Q: What is the target, and where is its site?

A: It is RutF, an NADH-FMN oxidoreductase of the flavin reductase family, from Hyphomicrobiales. The site spans helices, strands and loops, with charged, polar and aromatic side chains.

Q: Here is the target sequence: MSFTDREFRDALGQFATGVCVITAEVDGILLGSTVSSFNSVSLAPPLVLFSLARTAQTLPLWLKATHFGVTVLAESQRDLSNRFARGGADKWAGLAPLRGKSGVPLLRGGLVTFECETYATYEGGDHEIILGKVLEFSRSTTTPLLFHGGRYQRLHSDEAIETPPDMDVWLHGW

The starting design is this 67-residue minibinder: SDYVDGQLMFFGDQGISKDEFREFIKEYGTPELLEQFEKIAEEQGSDDSFQEYFNKNSDIFYEALNQ

Computed backbone of the complex, before any changes:
Amino acid sequence: MSFTDREFRDALGQFATGVCVITAEVDGILLGSTVSSFNSVSLAPPLVLFSLARTAQTLPLWLKATHFGVTVLAESQRDLSNRFARGGADKWAGLAPLRGKSGVPLLRGGLVTFECETYATYEGGDHEIILGKVLEFSRSTTTPLLFHGGRYQRLHSDEAIETPPDMDVWLHGW
Amino acid sequence: SDYVDGQLMFFGDQGISKDEFREFIKEYGTPELLEQFEKIAEEQGSDDSFQEYFNKNSDIFYEALNQ
């Protein structure tokens, strides 16, 4: 290969993202995983995606899930992000999930929650790509937890970068 | 710290080799954690085996690196 895994990972880290916890319940087992791979897919139907490493011990359960929740984390929720990123400890110890209208587990306090029905899954090399059709969502007013350069970040200020009027039209690909 | 936790999350999500993780521990960890890591790295021969260990057991690194 023309680049190392370290070089590739460093390059990937330059794409700033939010941080999400994906949640589900399968056969009475609560699942939860922190991801930075959440993204939009489609408006009609309303689709989102995320990916999970194929080395994840819980991948077989995720592939059985008919529904999953997405909680987009707030700036103040770094500890929750770490909790659902860790292997080993019972991620759900002492936590009672919220239940969406669909019955999916959700976490409290995020910017946005999505309740999804699993739409399709695809292999993506060493990850599994999971698409969800959004059934419901809710929003709150707060600031996001960000991920950039391999570290948690926050918005520097409330001020938006000033955008020339005609630039708004072409920056939105939908 | 924010940096250490972010790096650990990224290593779980995107992957990390034993050599890269060793350098991370040398920079941010303790001699005791490095010794523990070297035992694990010896047991986990390949980078893929180490990655599976990390994904299953990463709480030990989160706890040790945030003391």

What kind of evidence is there?

A: All structures and binding effects here are computed, and only experiments could confirm them.

Q: What does Tyr62Trp do to the binder in the first round?

A: It brings a predicted gain and becomes the current lead. The start has no reliable pose for comparison, but Trp62, in helix 4, rests against the target's Asn82, Ala85 and Arg86. Its larger ring probably helps anchor that helix.

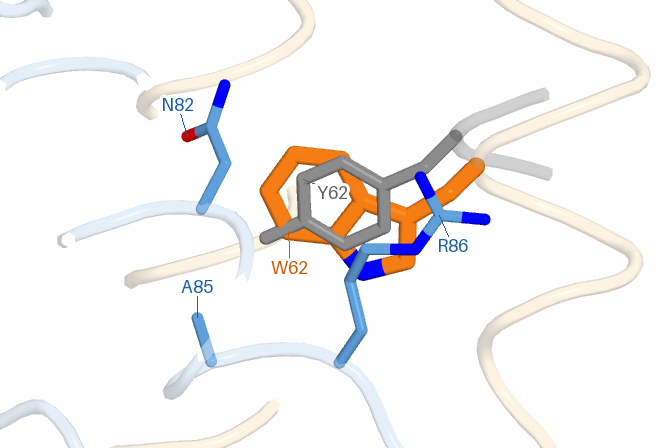
Tyr62Trp, with the old side chain in gray, the new in orange, and target Asn82, Ala85 and Arg86 in blue. Dashes in these pictures mark polar contacts in a single prediction; the text follows the consensus of the predictions, so the two can differ.

Q: What about Asp5Tyr+Gln14Tyr?

A: Predicted binding is much weaker, so both are dropped. In helix 1, Asp5 forms a salt bridge with target Arg78 and a hydrogen bond with Asn82, while the binder's Gln14 only grazes target Leu12 and His127. The variant has no dependable pose. Losing the charge pair is a plausible cause, though either tyrosine could contribute.

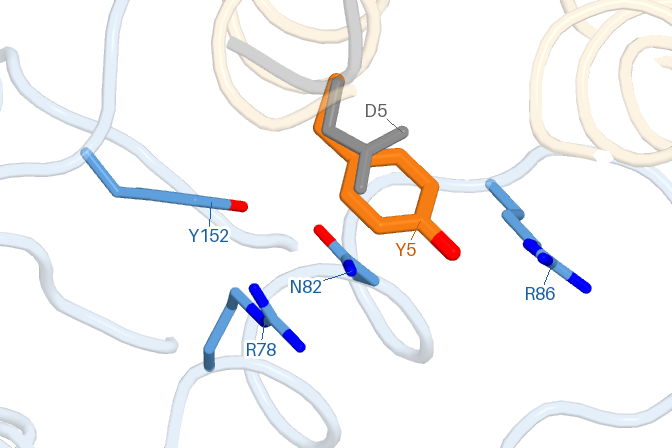
Asp5Tyr beside target Arg78, Asn82, Arg86 and Tyr152.

Q: And Tyr3Gln?

A: That is a large predicted loss, and Tyr3 stays. Its ring lies against target Arg151, and with glutamine the binder cannot be placed reliably. A flat aromatic face likely suits arginine better than a flexible amide does.

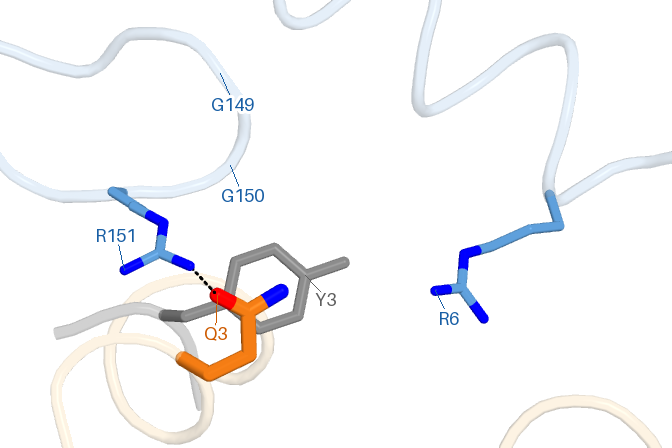
Tyr3Gln near target Arg6, Gly149, Gly150 and Arg151.

Q: How does Gly6Trp fare?

A: It is predicted to diminish binding sharply and is discarded. Gly6 lightly touches target Phe147, Gly150, Arg151 and Tyr152, whereas the variant's placement is uncertain. Helix 1 probably passes too close to this surface to fit a bulky ring.

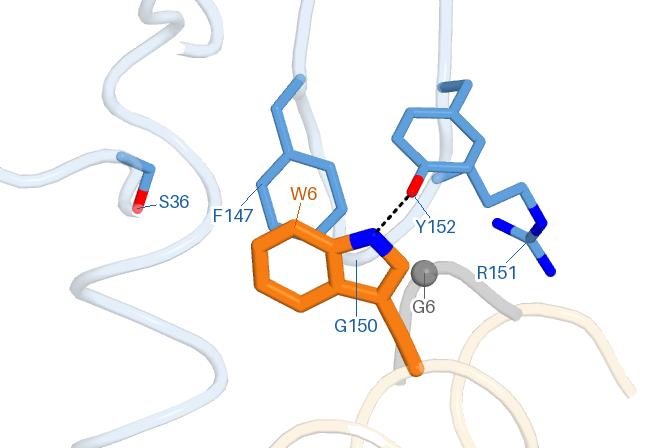
Gly6Trp among target Phe147, Gly150, Arg151 and Tyr152.

Q: What happens with Asp48Leu?

A: Predicted binding is stronger, and the change is kept. Asp48, in helix 4, has no lasting contact with the target, while leucine just brushes target Thr55. So light a touch does not fully explain the gain.

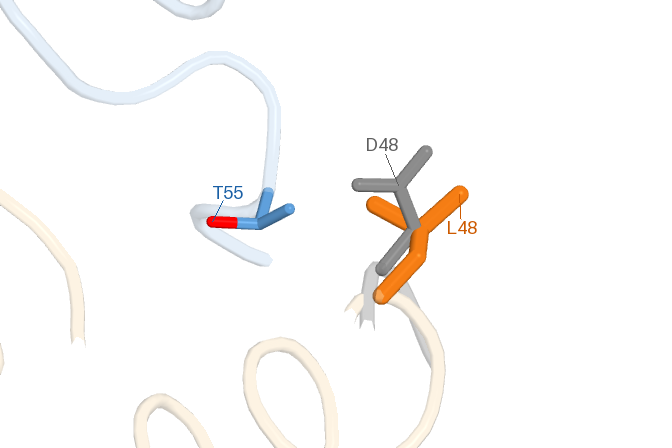
Asp48Leu with target Thr55.

Q: And reversing a charge with Glu52Lys?

A: It is predicted to be harmless but offers no clear gain, so the current lead keeps Glu52. Both side chains lean on target Thr55, suggesting that this neutral partner tolerates either charge.

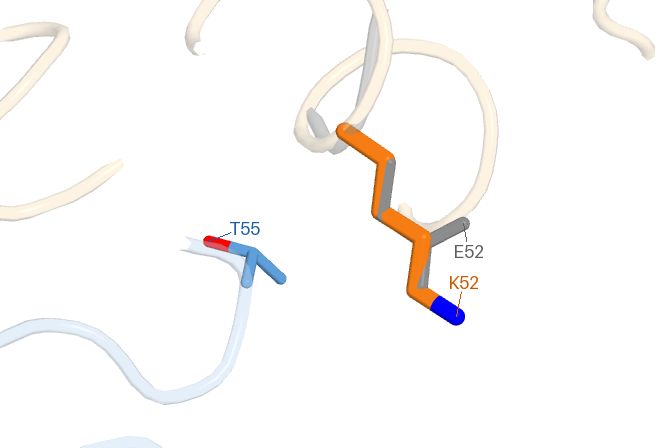
Glu52Lys beside target Thr55.

Q: What comes of Met9Asn+Asp59Ser?

A: The pair is predicted to be very harmful and is rejected. Met9 nestles against target Thr34, Ala85 and Phe147. The binder's Asp59 makes a salt bridge with target Arg86 and hydrogen bonds to the backbone of Gly87 and Ala89. No trustworthy pose remains afterward, which could reflect lost hydrophobic packing, lost charge or both.

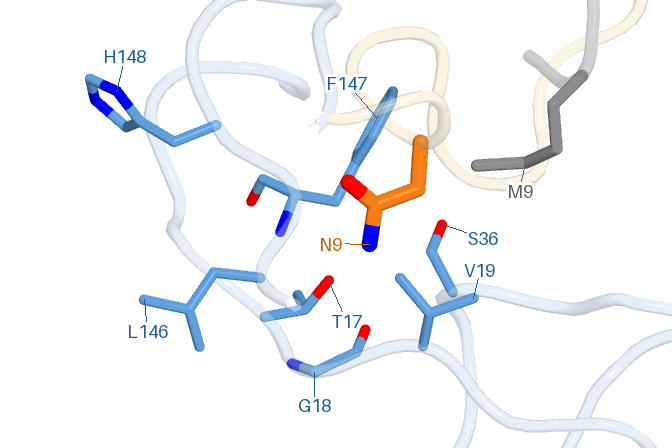
Met9Asn overlaid on the earlier pose, near target Ser36, Leu146, Phe147 and His148.

Q: What does Asp5Tyr+Gly6Met do?

A: It gives a large predicted loss, leaving the current lead in place. The binder gives up the acid that pairs with target Arg78 and adds bulk near target Phe147 and Gly150. Its pose becomes uncertain, and the two effects cannot be separated.

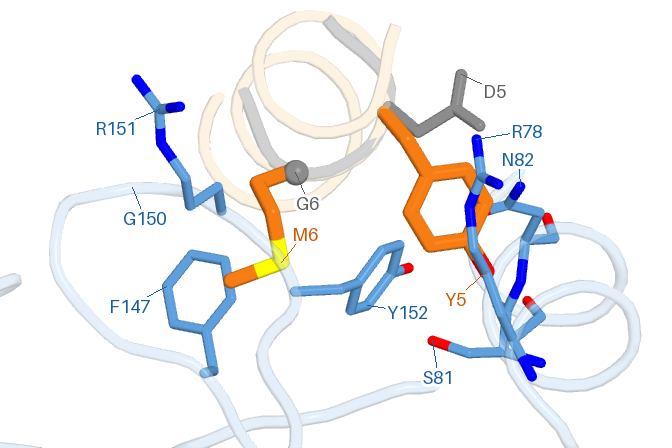
Asp5Tyr+Gly6Met overlaid on the earlier pose, near target Arg78, Asn82, Phe147 and Tyr152.

Q: How about Asp5Glu+Asp59Pro?

A: Predicted binding is weaker, and neither is adopted. Glu5 preserves aspartate's links to target Arg78, Asn82 and Tyr152. Pro59 still touches target Gly87 but loses the Arg86 salt bridge and the hydrogen bonds to that loop. Proline, lacking both a charge and a backbone NH, is the likelier cause, though it is not tested alone.

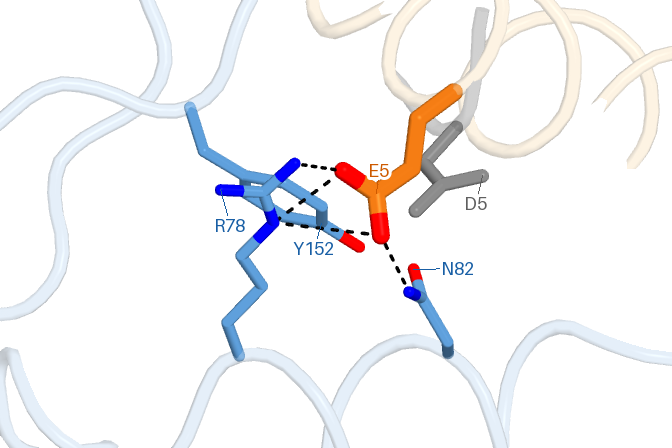
Asp5Glu with target Arg78, Asn82 and Tyr152.

Q: What is the effect of Glu63Tyr?

A: It is predicted to diminish binding, so Glu63 remains. Glutamate pairs with target Arg86, while tyrosine finds no steady partner. The binder's Asp59 also loses its bridge to Arg86, suggesting that the two acids hold this arginine together.

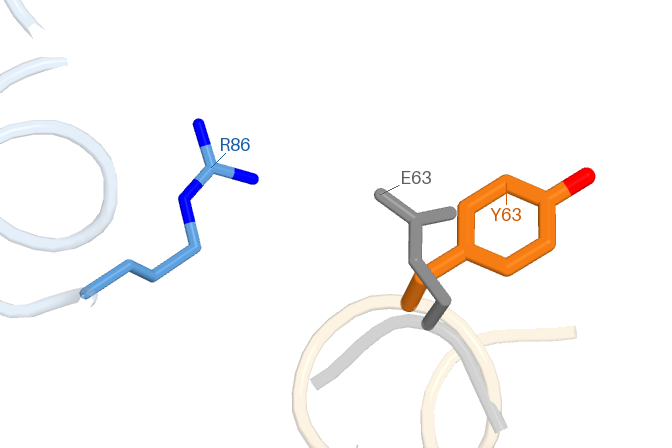
Glu63Tyr near target Arg86.

Q: And Asp13Glu+Ile16Val?

A: This pair is predicted to boost binding and joins the current lead. Glu13 keeps aspartate's backbone hydrogen bond to target His127, adds packing against Val35 and Ser36, and hydrogen bonds to Ser36 and Ser37. Binder loop position 16 only skims target Arg9 either way. Glutamate's extra reach is therefore the likely explanation, although the changes come together.

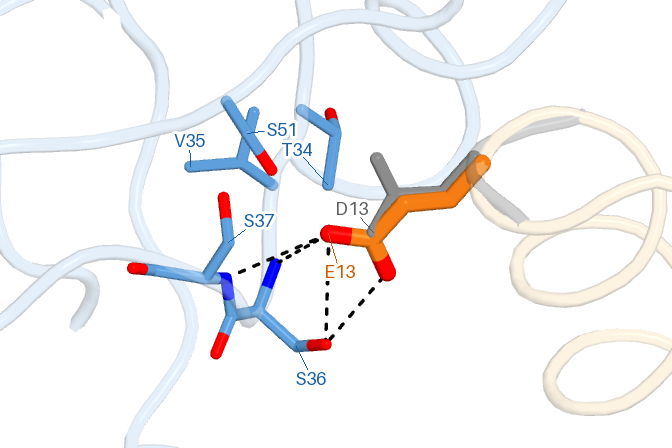
Asp13Glu beside target Thr34, Val35, Ser36 and Ser37.

Q: What follows from Phe10Gln+Asn55Gln?

A: There is a predicted gain, and both carry forward. Gln10 retains phenylalanine's contacts with target Arg9 and Phe147 but not Gly13. Binder position 55 trades a hydrogen bond to target Thr55 for packing against Thr55 and Ala56. Elsewhere, binder Gln7 and Gln14 gain hydrogen bonds to target Arg6 and Arg9 respectively, and binder Glu20 gains a salt bridge to Arg6. This polar network may explain the result, but neither change can be credited alone.

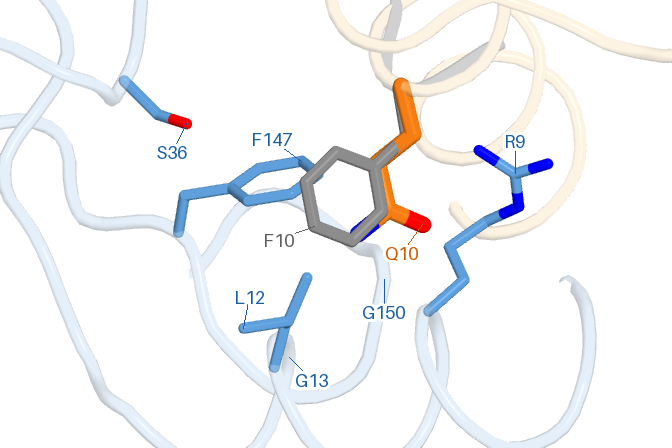
Phe10Gln among target Arg9, Leu12, Gly13 and Phe147.

Q: How does Ser58Pro+Trp62Tyr compare?

A: Predicted binding is far weaker, so the pair is set aside. Ser58 hydrogen bonds to the backbone of target Gly87, whereas proline merely rests against Arg86 and Gly87. The binder's Tyr62 keeps target Arg86 but loses Asn82 and Ala85. Both changes plausibly loosen helix 4.

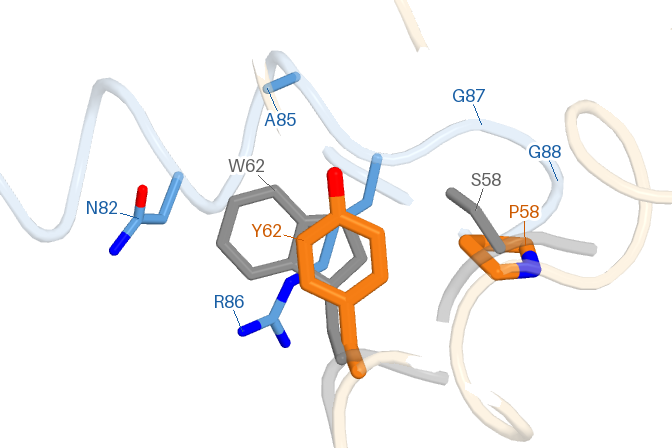
Ser58Pro+Trp62Tyr with target Asn82, Ala85, Arg86, Gly87 and Gly88.

Q: What about Asp2Gln+Trp62Asp?

A: The predicted loss is large, and the current lead stands. Asp2 has a salt bridge with target Arg78, which glutamine hardly reaches. Asp62 gains a bridge to target Arg86 but gives up Asn82 and Ala85, while binder Asp5 and Asp59 lose their own bridges. One new charge pair apparently cannot repay all this.

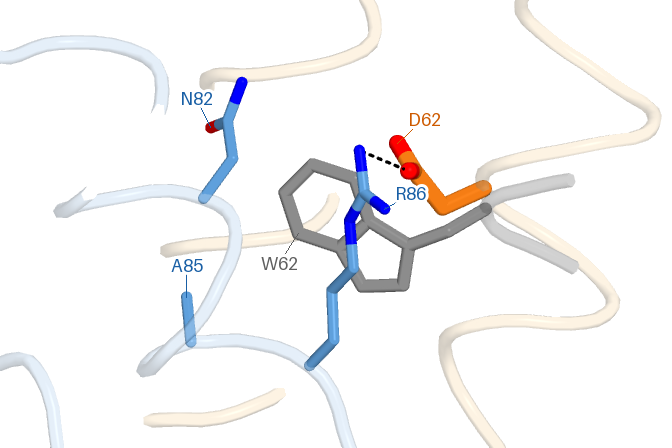
Trp62Asp beside target Asn82, Ala85 and Arg86.

Q: And Ser46Thr+Trp62Tyr?

A: It is predicted to be harmful and is not kept. Binder loop position 46 has no stable target contact in either form. Tyr62 again touches only target Arg86, and binder Met9 loses target Ala85. Together with the first round, this points to the smaller ring.

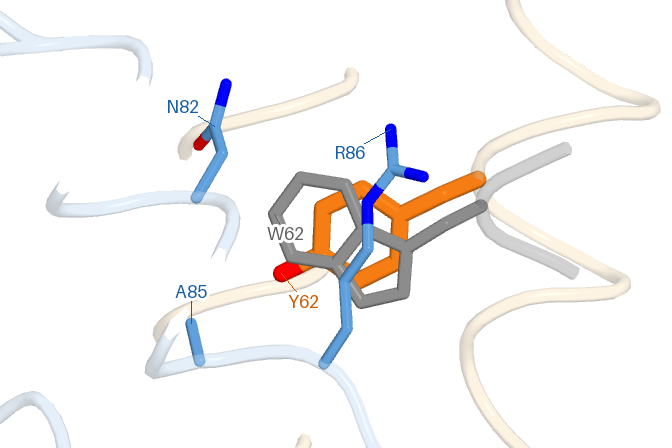
Trp62Tyr near target Asn82, Ala85 and Arg86.

Q: Which design is best overall?

A: It carries Phe10Gln+Asp13Glu+Ile16Val+Asp48Leu+Asn55Gln+Tyr62Trp. Its predicted binding is much stronger than the start's, with a confidently modelled interface.

Its sequence is: SDYVDGQLMQFGEQGVSKDEFREFIKEYGTPELLEQFEKIAEEQGSDLSFQEYFQKNSDIFWEALNQ

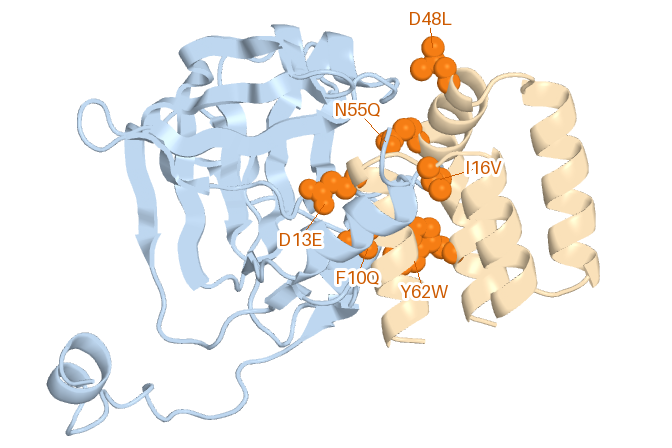
The final complex, with the target pale blue, the binder pale orange and side chains that differ from the start as orange spheres.

Q: What does this target want from a binder?

A: The predictions favor an interface built on helices 1 and 4, with acids facing the target's arginines: Asp2 and Asp5 at Arg78, and Asp59 and Glu63 at Arg86. They also favor the binder's broad Trp62 ring, aromatic Tyr3, tiny Gly6 and, for unclear reasons, Leu48. Paired changes suggest hydrophobic Met9, glutamines at 10 and 55, and a Glu13 long enough to reach target Ser36 and Ser37. Binder position 52 accepts either charge. The predictions argue against removing the arginine-facing acids, adding bulk at 6, shrinking 62, or putting proline at 58 or 59, where the binder's backbone bonds to target Gly87.